The starting design is an antibody Fv, with VH and VL each numbered sequentially: VH: QVQLVQSGAEVKKPGASVKVSCKASGYTPTDNELHWVRQAPGQGLEWIGYINTKNGKKYYNQKFKNRVTMTRDTSTSTAYMELSRLRSEDTAVYYCAREVYDEEDGVDLFDIWGQGTTLTVSS VL: DIQMTQSPSSLSASVGDRVTITCKASQSPSDFIFPTYNWYQQKPGKAPKLLIYAYSKLASGVPSRFSGSGSGTDFTLTISPVQAEDFATYYCQQDSGGLSTFGAGTKLELK

Its target is a probable Fe(2+)-trafficking protein from Polaromonas sp.: MARMVKCIKLGREAEGLDFPPYPGPLGKRLWEEVSKEAWADWMKQQTMLVNENRLNLADARARQYLARQMEKHFFGDGADAVQGYVPPSA

The two are predicted to dock like this:
């Protein structure tokens, strides 16, 4: 049976990753909250970030930069920005 | 002193099961994965799987999925790996290893290994 | 599935030599790509000992004659100068979110 998660990026239940895709607490959160589909889209974006910025993943600063971009992509500004806010009807 | 102490050597016949223990001492188990890795005579290291020592969540290498069971007892700080339907190719030294997260470098690493448990499977 | 190709399988060296061991990860149809690479030393009858993690970082207590380098899927361990206690077997490891794959090992022998 495929493992299902409520994907925070897609906003629906979808097949989850087989294991944490990243080290530490961020990896565990991704594994619990992000689907294979949403992760595949991020991987395309990560490849472009690595290539465009010529990132060396042996460098911890490059890994930290990607981790921040990953967090922003999946868990970014939306939750706190929408806390209790409803836009006025026109 | 932080260490992992494993149970002693085992000799088993084909078709039997073995249960290897790994006791943590010198630290309080936290939200860490404990990994099992084996090494057949004259061969390299083969990863078997892990169990999280706090919540019991586990993940097995597909090769072993139908024959391995990992458990832990939080009251004794001891993890266990059971391998069933043993065959001669299961003869190996079995290691447990603690995984920690290095926040500064953003990586997981195995910082402490048990001494190993020798399993011999022979008729 | 990820495979780690480690070469050479064995090599002979004298004390004072410079040796280089290489490791290459296969491409895998994995749903994730953020592996890191580690190196271990193992002496007969002993558990593996971490030498290098995260491509190039020395583990605690490891002398600076050990160094790691590489990026992408190609990685090297260099020992310079080789000392008597360095005759052992060396393993590379790919670590991806807690999942691990090891190379087949390189035995460094006294010439």

Every structure and outcome here is computed, not measured. Binder residues carry a VH or VL label, and unlabelled residues are the target's.

VH D31 and VH E33 form salt bridges with K28, and VH K57 with E32, while CDR-H3 reaches P23 through P25, R63 and Q64. VL sets hydrophobic side chains against F19, P21, Y22, M43 and L57. Each mutant is built on, and compared with, the best design so far.

VL F34 rests against Y22, L57 and R63, and VL A54 grazes A58 and R63. Is F to I at position 34, with A to D at position 54, predicted to help, hurt or be neutral?

Result: Neutral, so neither edit is kept. The binder shifts and VL D54 pairs with R63, a gain perhaps cancelled by lost packing against Y22 and F19.

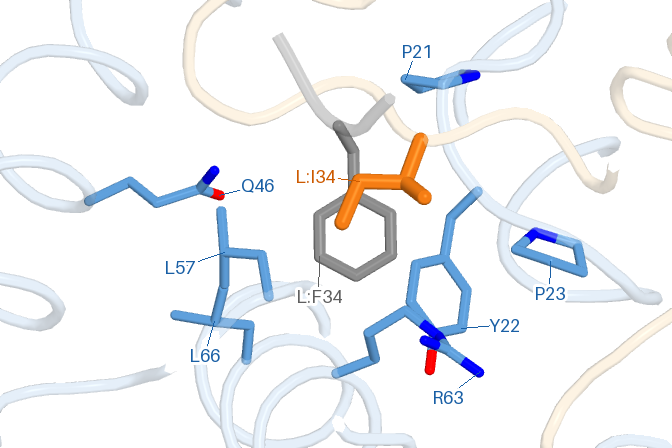
VL F to I at position 34 near Y22, L57 and R63, with the old side chain gray, the new one orange and target residues blue. Here and below, any dashes link polar atoms that lie close in one sampled model; the text counts only contacts that most of the models share.

VL L99 touches F19. Does L to F at position 99 weaken or strengthen the predicted association?

Result: It does neither, and leucine stays. The ring also meets F19, apparently doing the same hydrophobic job.

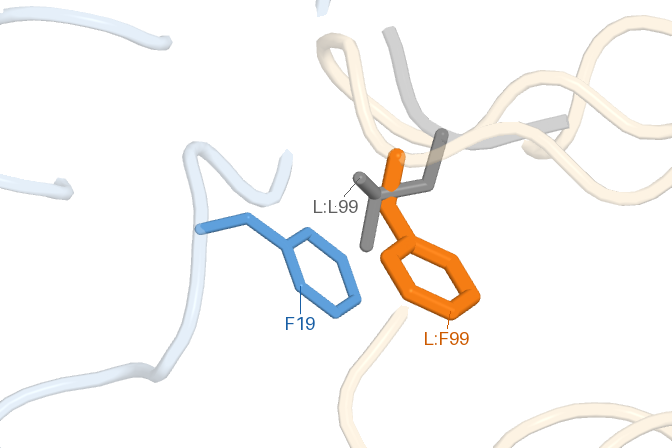
VL L to F at position 99, beside F19.

VH E33 pairs with K28, VH L109 has no steady contact, and VL Y55 touches L57 and A58. With VH E to D at position 33, VH L to I at position 109 and VL Y to L at position 55, is binding expected to worsen?

Result: Yes, probably, and the edits are dropped. VH D33 retains the salt bridge, but VL L55 loses its contacts and the binder shifts, which may cost CDR-H3 some of its hold.

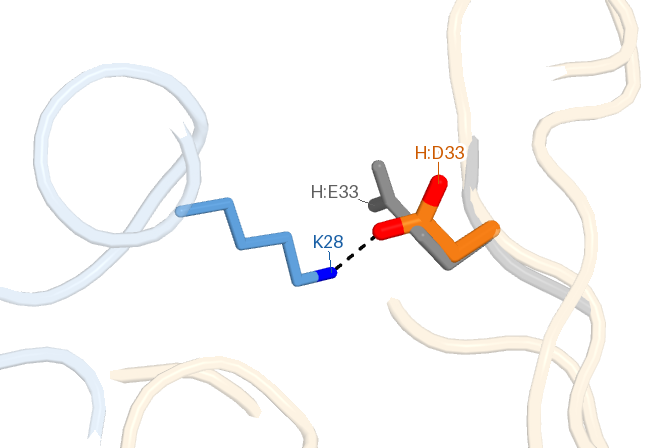
VH E to D at position 33 beside K28, with the old binder laid onto the new pose.

VH N52 only brushes K28, and VH K57 pairs with E32. Do N to D at position 52 and K to R at position 57 improve predicted binding?

Result: Yes, and both carry forward. VH D52 adds a salt bridge to K28, while VH R57 lies against W31 despite the nearby positive R3. Either new interaction could explain the gain.

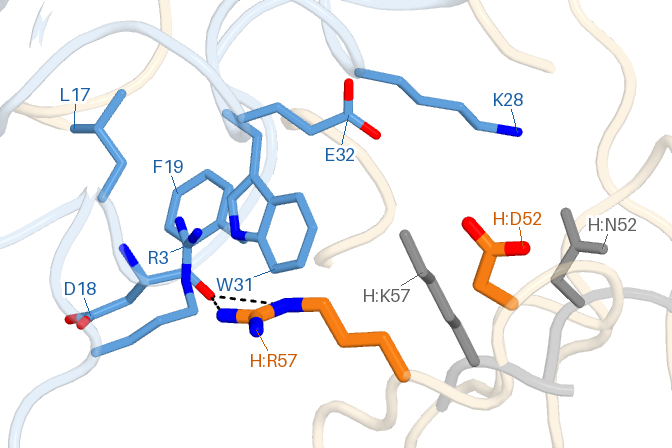
VH N to D at position 52 and K to R at position 57, near K28, W31 and E32.

VH R57 touches W31, VL F32 covers F19 and P21 through P23, and VL F34 meets Y22, R63 and L66. How do VH R to E at position 57 and VL F to W at positions 32 and 34 rate in prediction?

Result: Neutral, and none is kept. VH E57 still touches W31, and the larger rings cover similar ground, with VL W34 adding L57 and A67 to no evident net benefit.

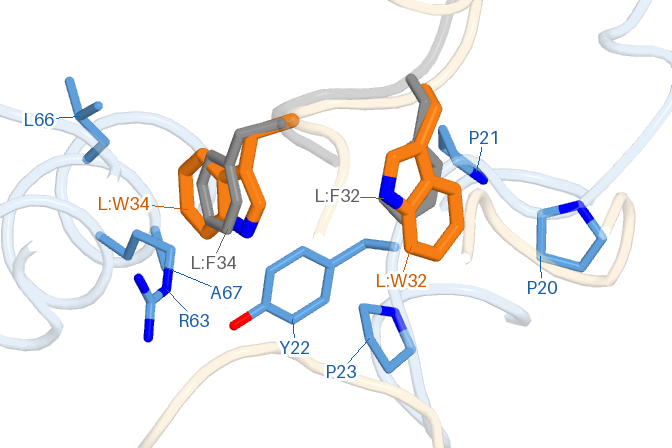
VL F to W at positions 32 and 34, near P21, Y22 and R63.

VH N55 has no steady contact. VL I33 nestles against Y22, W39 and M70, its backbone hydrogen-bonded to P21 and Q46. Do VH N to R at position 55 and VL I to F at position 33 weaken or strengthen the modelled association?

Result: They weaken it and are dropped. VH R55 pairs with E32, but the binder moves and VL F33 lands on F19 and P21. Leaving the isoleucine's site may outweigh the salt bridge.

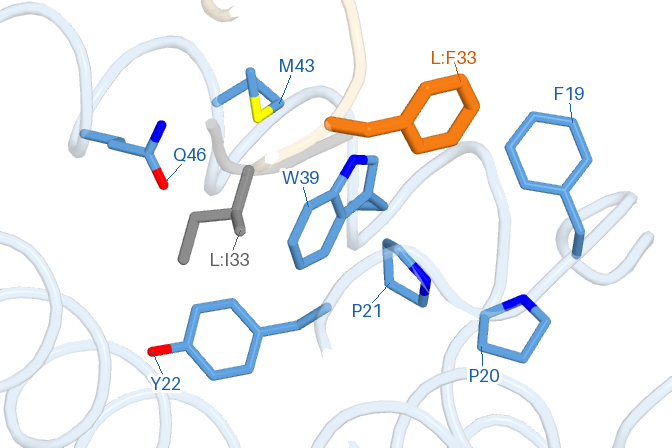
VL I to F at position 33, near F19, P21 and W39.

VL I33 and VL F34 share Y22 and also reach W39 and R63, respectively. With I to F at position 33 and F to N at position 34, is binding expected to worsen?

Result: Yes, greatly, and neither is kept. The binder cannot be placed reliably, so there are no contacts to explain why.

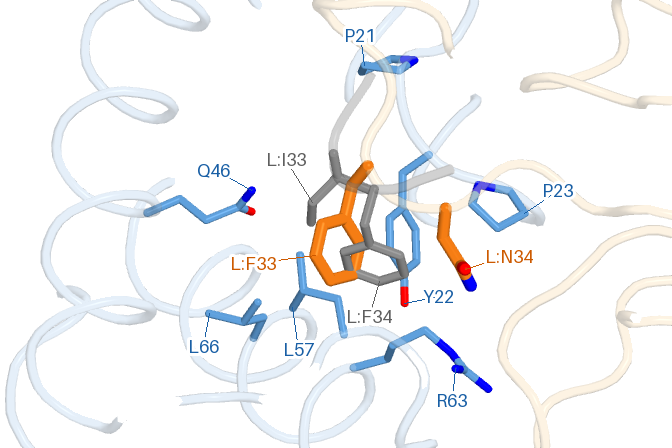
VL I to F at position 33 and F to N at position 34, with Y22, Q46 and R63.

VL F32 lies along F19 and P21 through P23, and VL I33 against Y22, W39 and M70. Do F to A at position 32 and I to P at position 33 improve computed binding?

Result: No, they are roughly neutral and are left behind. Alanine makes little contact, but proline fits against P21, W39, M43 and M70, possibly compensating.

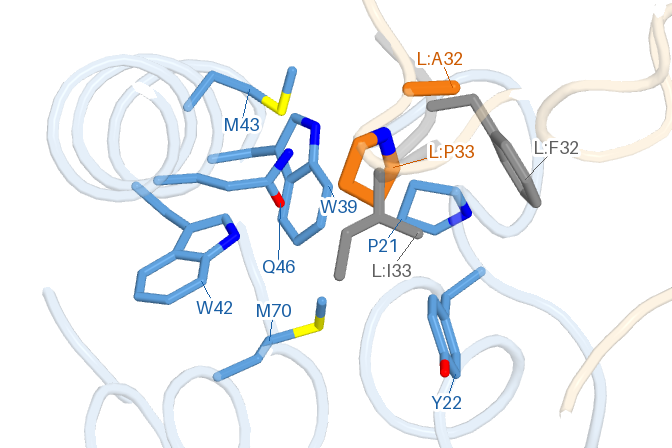
VL F to A at position 32 and I to P at position 33, near P21, W39 and M43.

VH Y50 skims F19 and P20, VL S30 skims M43, and VL Y55 touches A58. Are VH Y to W at position 50, VL S to A at position 30 and VL Y to L at position 55 predicted to help, hurt or be neutral?

Result: Neutral, so none stays. VH W50 settles against P20 and W31, perhaps offset by VL F32 losing Y22 and P23.

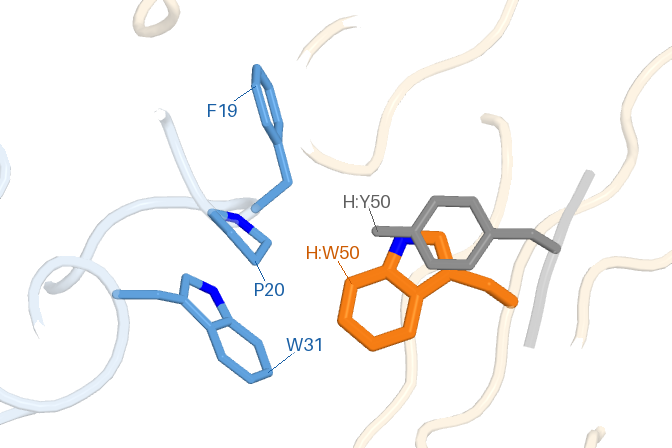
VH Y to W at position 50, near F19, P20 and W31.

VL Y55 rests against A58. Does Y to F at position 55 weaken or strengthen the predicted association?

Result: It weakens it, so tyrosine stays. The ring touches L57 and A58, while VL F32 loses P21 and Y22. The local contacts do not explain why the hydroxyl matters.

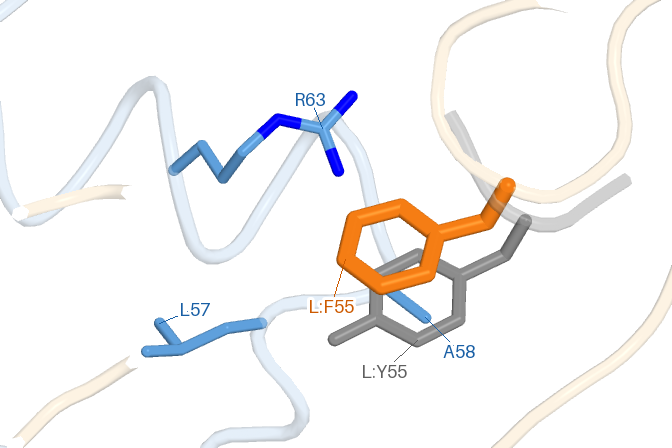
VL Y to F at position 55, near L57, A58 and R63.

VH N55 and VH L109 lack steady contacts, while VL F32 covers F19 and P21 through P23. With VH N to S at position 55, VH L to I at position 109 and VL F to A at position 32, is binding expected to worsen?

Result: Yes, and the mutant is dropped. Both VH positions remain uninvolved, and alanine only grazes the target. The missing ring is a plausible cause, though it is not tested alone.

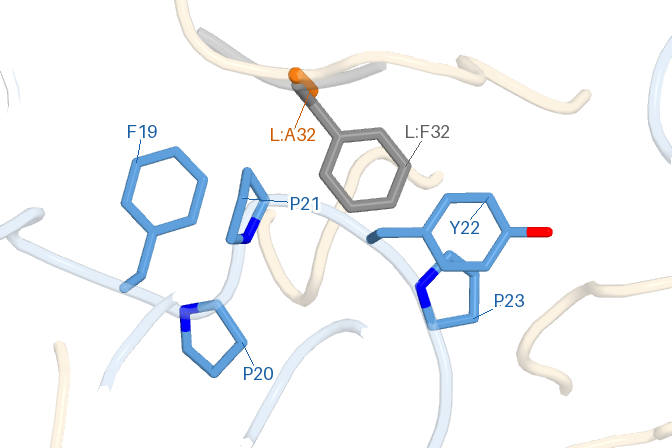
VL F to A at position 32, beside F19 through P23.

VH E33 pairs with K28, and VL I33 touches Y22, W39 and M70. Do VH E to D at position 33 and VL I to F at position 33 improve predicted binding?

Result: Yes, and both carry forward. VH D33 holds K28, while VL F33 occupies the isoleucine's site and extends to L66 and A67. Both edits appear in earlier, less successful mutants, so their value seems to depend on the accompanying edits.

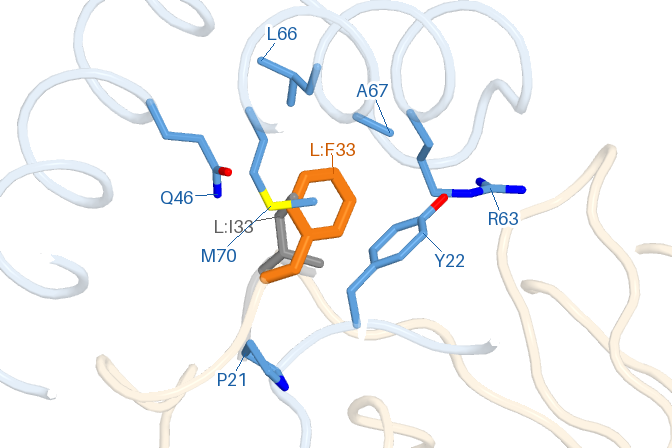
VL I to F at position 33, near Y22, L66, A67 and M70.

VL D31 touches L17 near the like-charged D18, VL F33 sits among Y22, W39 and M70, and VL S96 has no steady contact. How do D to Y at position 31, F to P at position 33 and S to A at position 96 rate in prediction?

Result: They hurt and are dropped. VL Y31 hydrogen-bonds to K36, but VL P33 touches only M43, and the lost packing likely dominates.

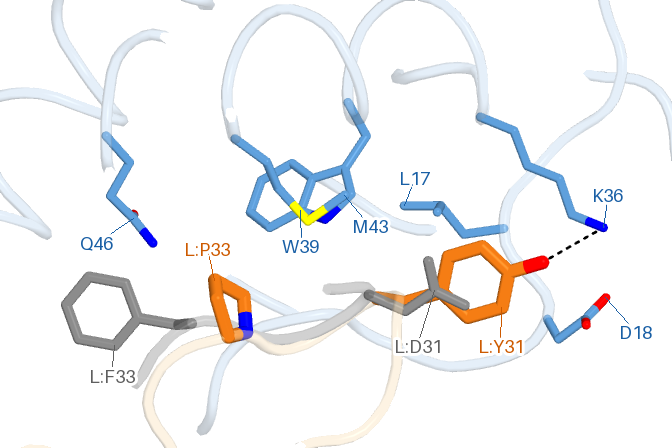
VL D to Y at position 31 and F to P at position 33 near K36, W39 and M43, with the old binder laid onto the new pose.

VH R57 touches W31 and now pairs with E32, while VL G97 brushes P20. Do VH R to N at position 57 and VL G to Y at position 97 weaken or strengthen the modelled association?

Result: They do neither and are not kept. Both new side chains make scant contact, suggesting that the E32 salt bridge is dispensable or that VH E103 compensates by reaching Q83 and G84.

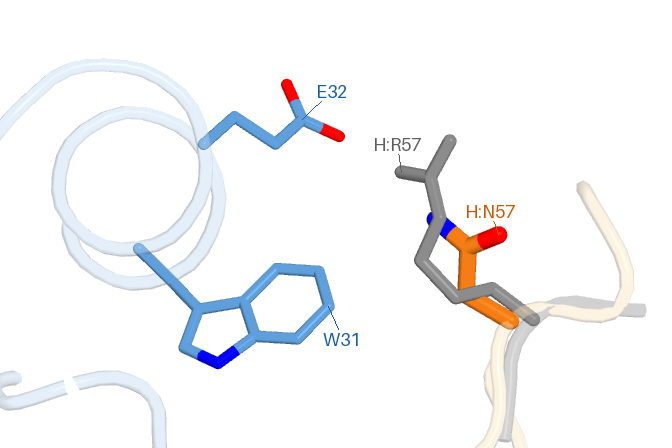
VH R to N at position 57, near W31 and E32.

VH Y59 touches F19, P20 and W31, VL F33 lies among Y22, W39 and M70, and VL A54 grazes R63. With VH Y to H at position 59, VL F to Y at position 33 and VL A to E at position 54, is binding expected to worsen?

Result: Yes, greatly, and all are dropped. The binder shifts, VL Y33 moves to F19 through P21, and VH D52 loses its salt bridge. The added hydroxyl may suit the largely hydrophobic site poorly, though the other edits could share the blame.

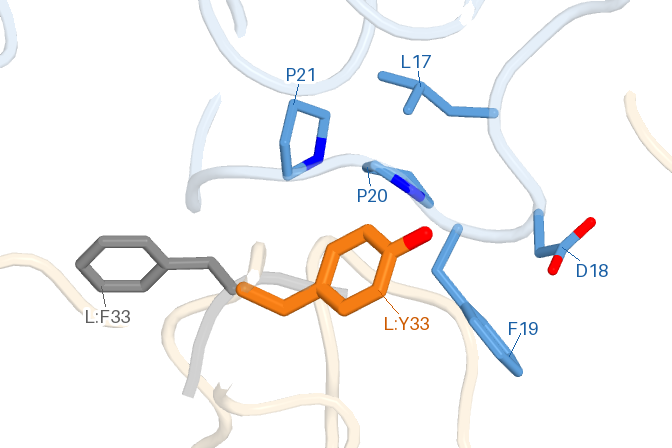
VL F to Y at position 33 near F19, P20 and P21, with the old binder laid onto the new pose.

VH Y50 makes only glancing contact with P20 and K28. Does Y to F at position 50 improve computed binding?

Result: Yes, and it carries forward. The ring settles against P20 and W31, nonpolar neighbours that probably suit it better without the hydroxyl.

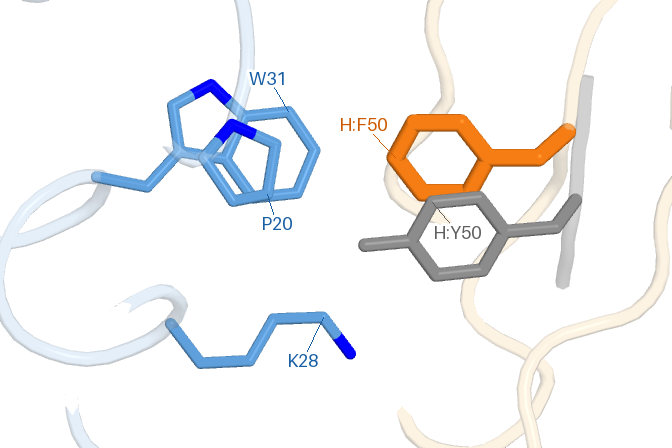
VH Y to F at position 50, near P20, K28 and W31.

VL F32 now touches M43, and VL F33 meets F19, P21 and W39. Are F to A at position 32 and F to P at position 33 predicted to help, hurt or be neutral?

Result: They hurt, so both rings stay. Proline reaches W39, M43 and Q46, but alanine contributes little contact. This previously neutral pair now replaces two aromatic rings, which may be too much to lose.

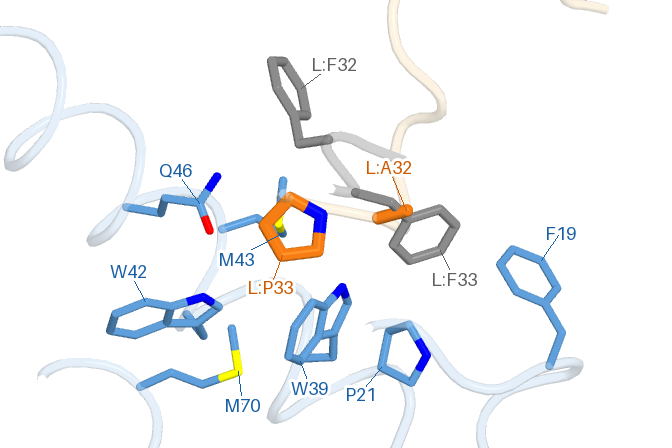
VL F to A at position 32 and F to P at position 33, near P21, W39 and M43.

VH D105 hydrogen-bonds to R63 through its backbone, VL G97 skims P20, Y22 and P23, and VL S100 has no steady contact. Do VH D to Q at position 105, VL G to P at position 97 and VL S to D at position 100 weaken or strengthen the predicted association?

Result: They strengthen it, and all are kept. VH Q105 adds a hydrogen bond to R63, and VL P97 lies against F19 and P21. Either could drive the gain, while VL D100 finds no steady partner.

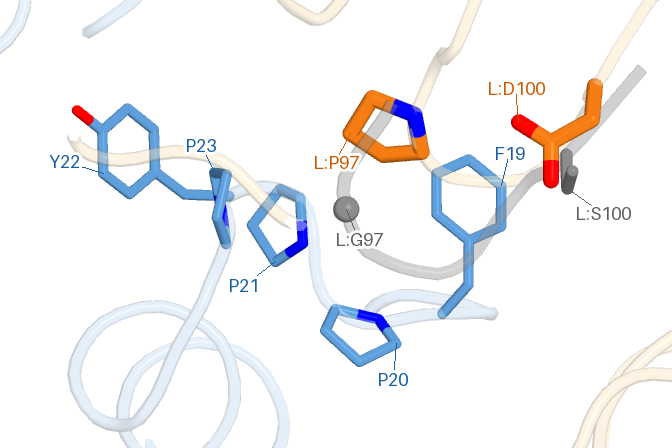
VL G to P at position 97 and S to D at position 100, with F19 through P23.

This mutant is the overall best, predicted to bind far better than the start: VH: QVQLVQSGAEVKKPGASVKVSCKASGYTPTDNDLHWVRQAPGQGLEWIGFIDTKNGRKYYNQKFKNRVTMTRDTSTSTAYMELSRLRSEDTAVYYCAREVYDEEQGVDLFDIWGQGTTLTVSS VL: DIQMTQSPSSLSASVGDRVTITCKASQSPSDFFFPTYNWYQQKPGKAPKLLIYAYSKLASGVPSRFSGSGSGTDFTLTISPVQAEDFATYYCQQDSPGLDTFGAGTKLELK

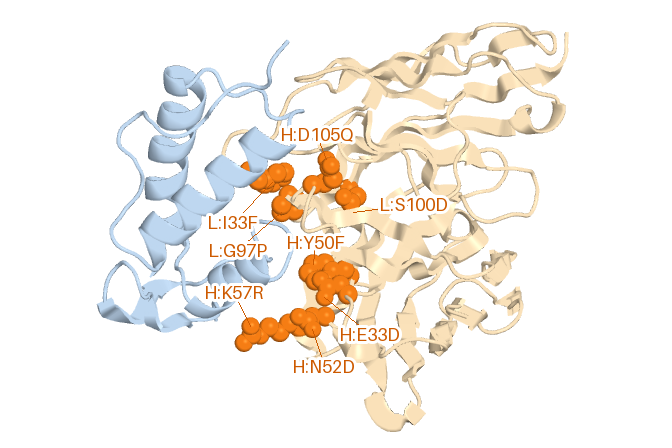
The whole final complex, with the target pale blue, the binder pale orange and side chains that differ from the start as orange spheres.

What does this target want from a binder? The predictions favor acidic side chains at VH 33 and 52 around K28, and hydrogen bonds from CDR-H3 to R63 and Q64. They also favor rings along the loop from F19 to P23: phenylalanine at VH 50, which also meets W31, tyrosines at VH 59 and 101, and proline at VL 97. VL F34 and VL Y55 cover the L57 patch, while VH 57 appears tolerant. Of the gains, only VH F50 is tested alone.

Aromatic residues at VL 32 through 34 are generally favored, although their contacts vary, and VL F32 and VL F33 are not among the final model's main contacts. The predictions argue against removing both of those rings, against phenylalanine at VL 55, and most strongly against combinations that put tyrosine at VL 33 or asparagine at VL 34.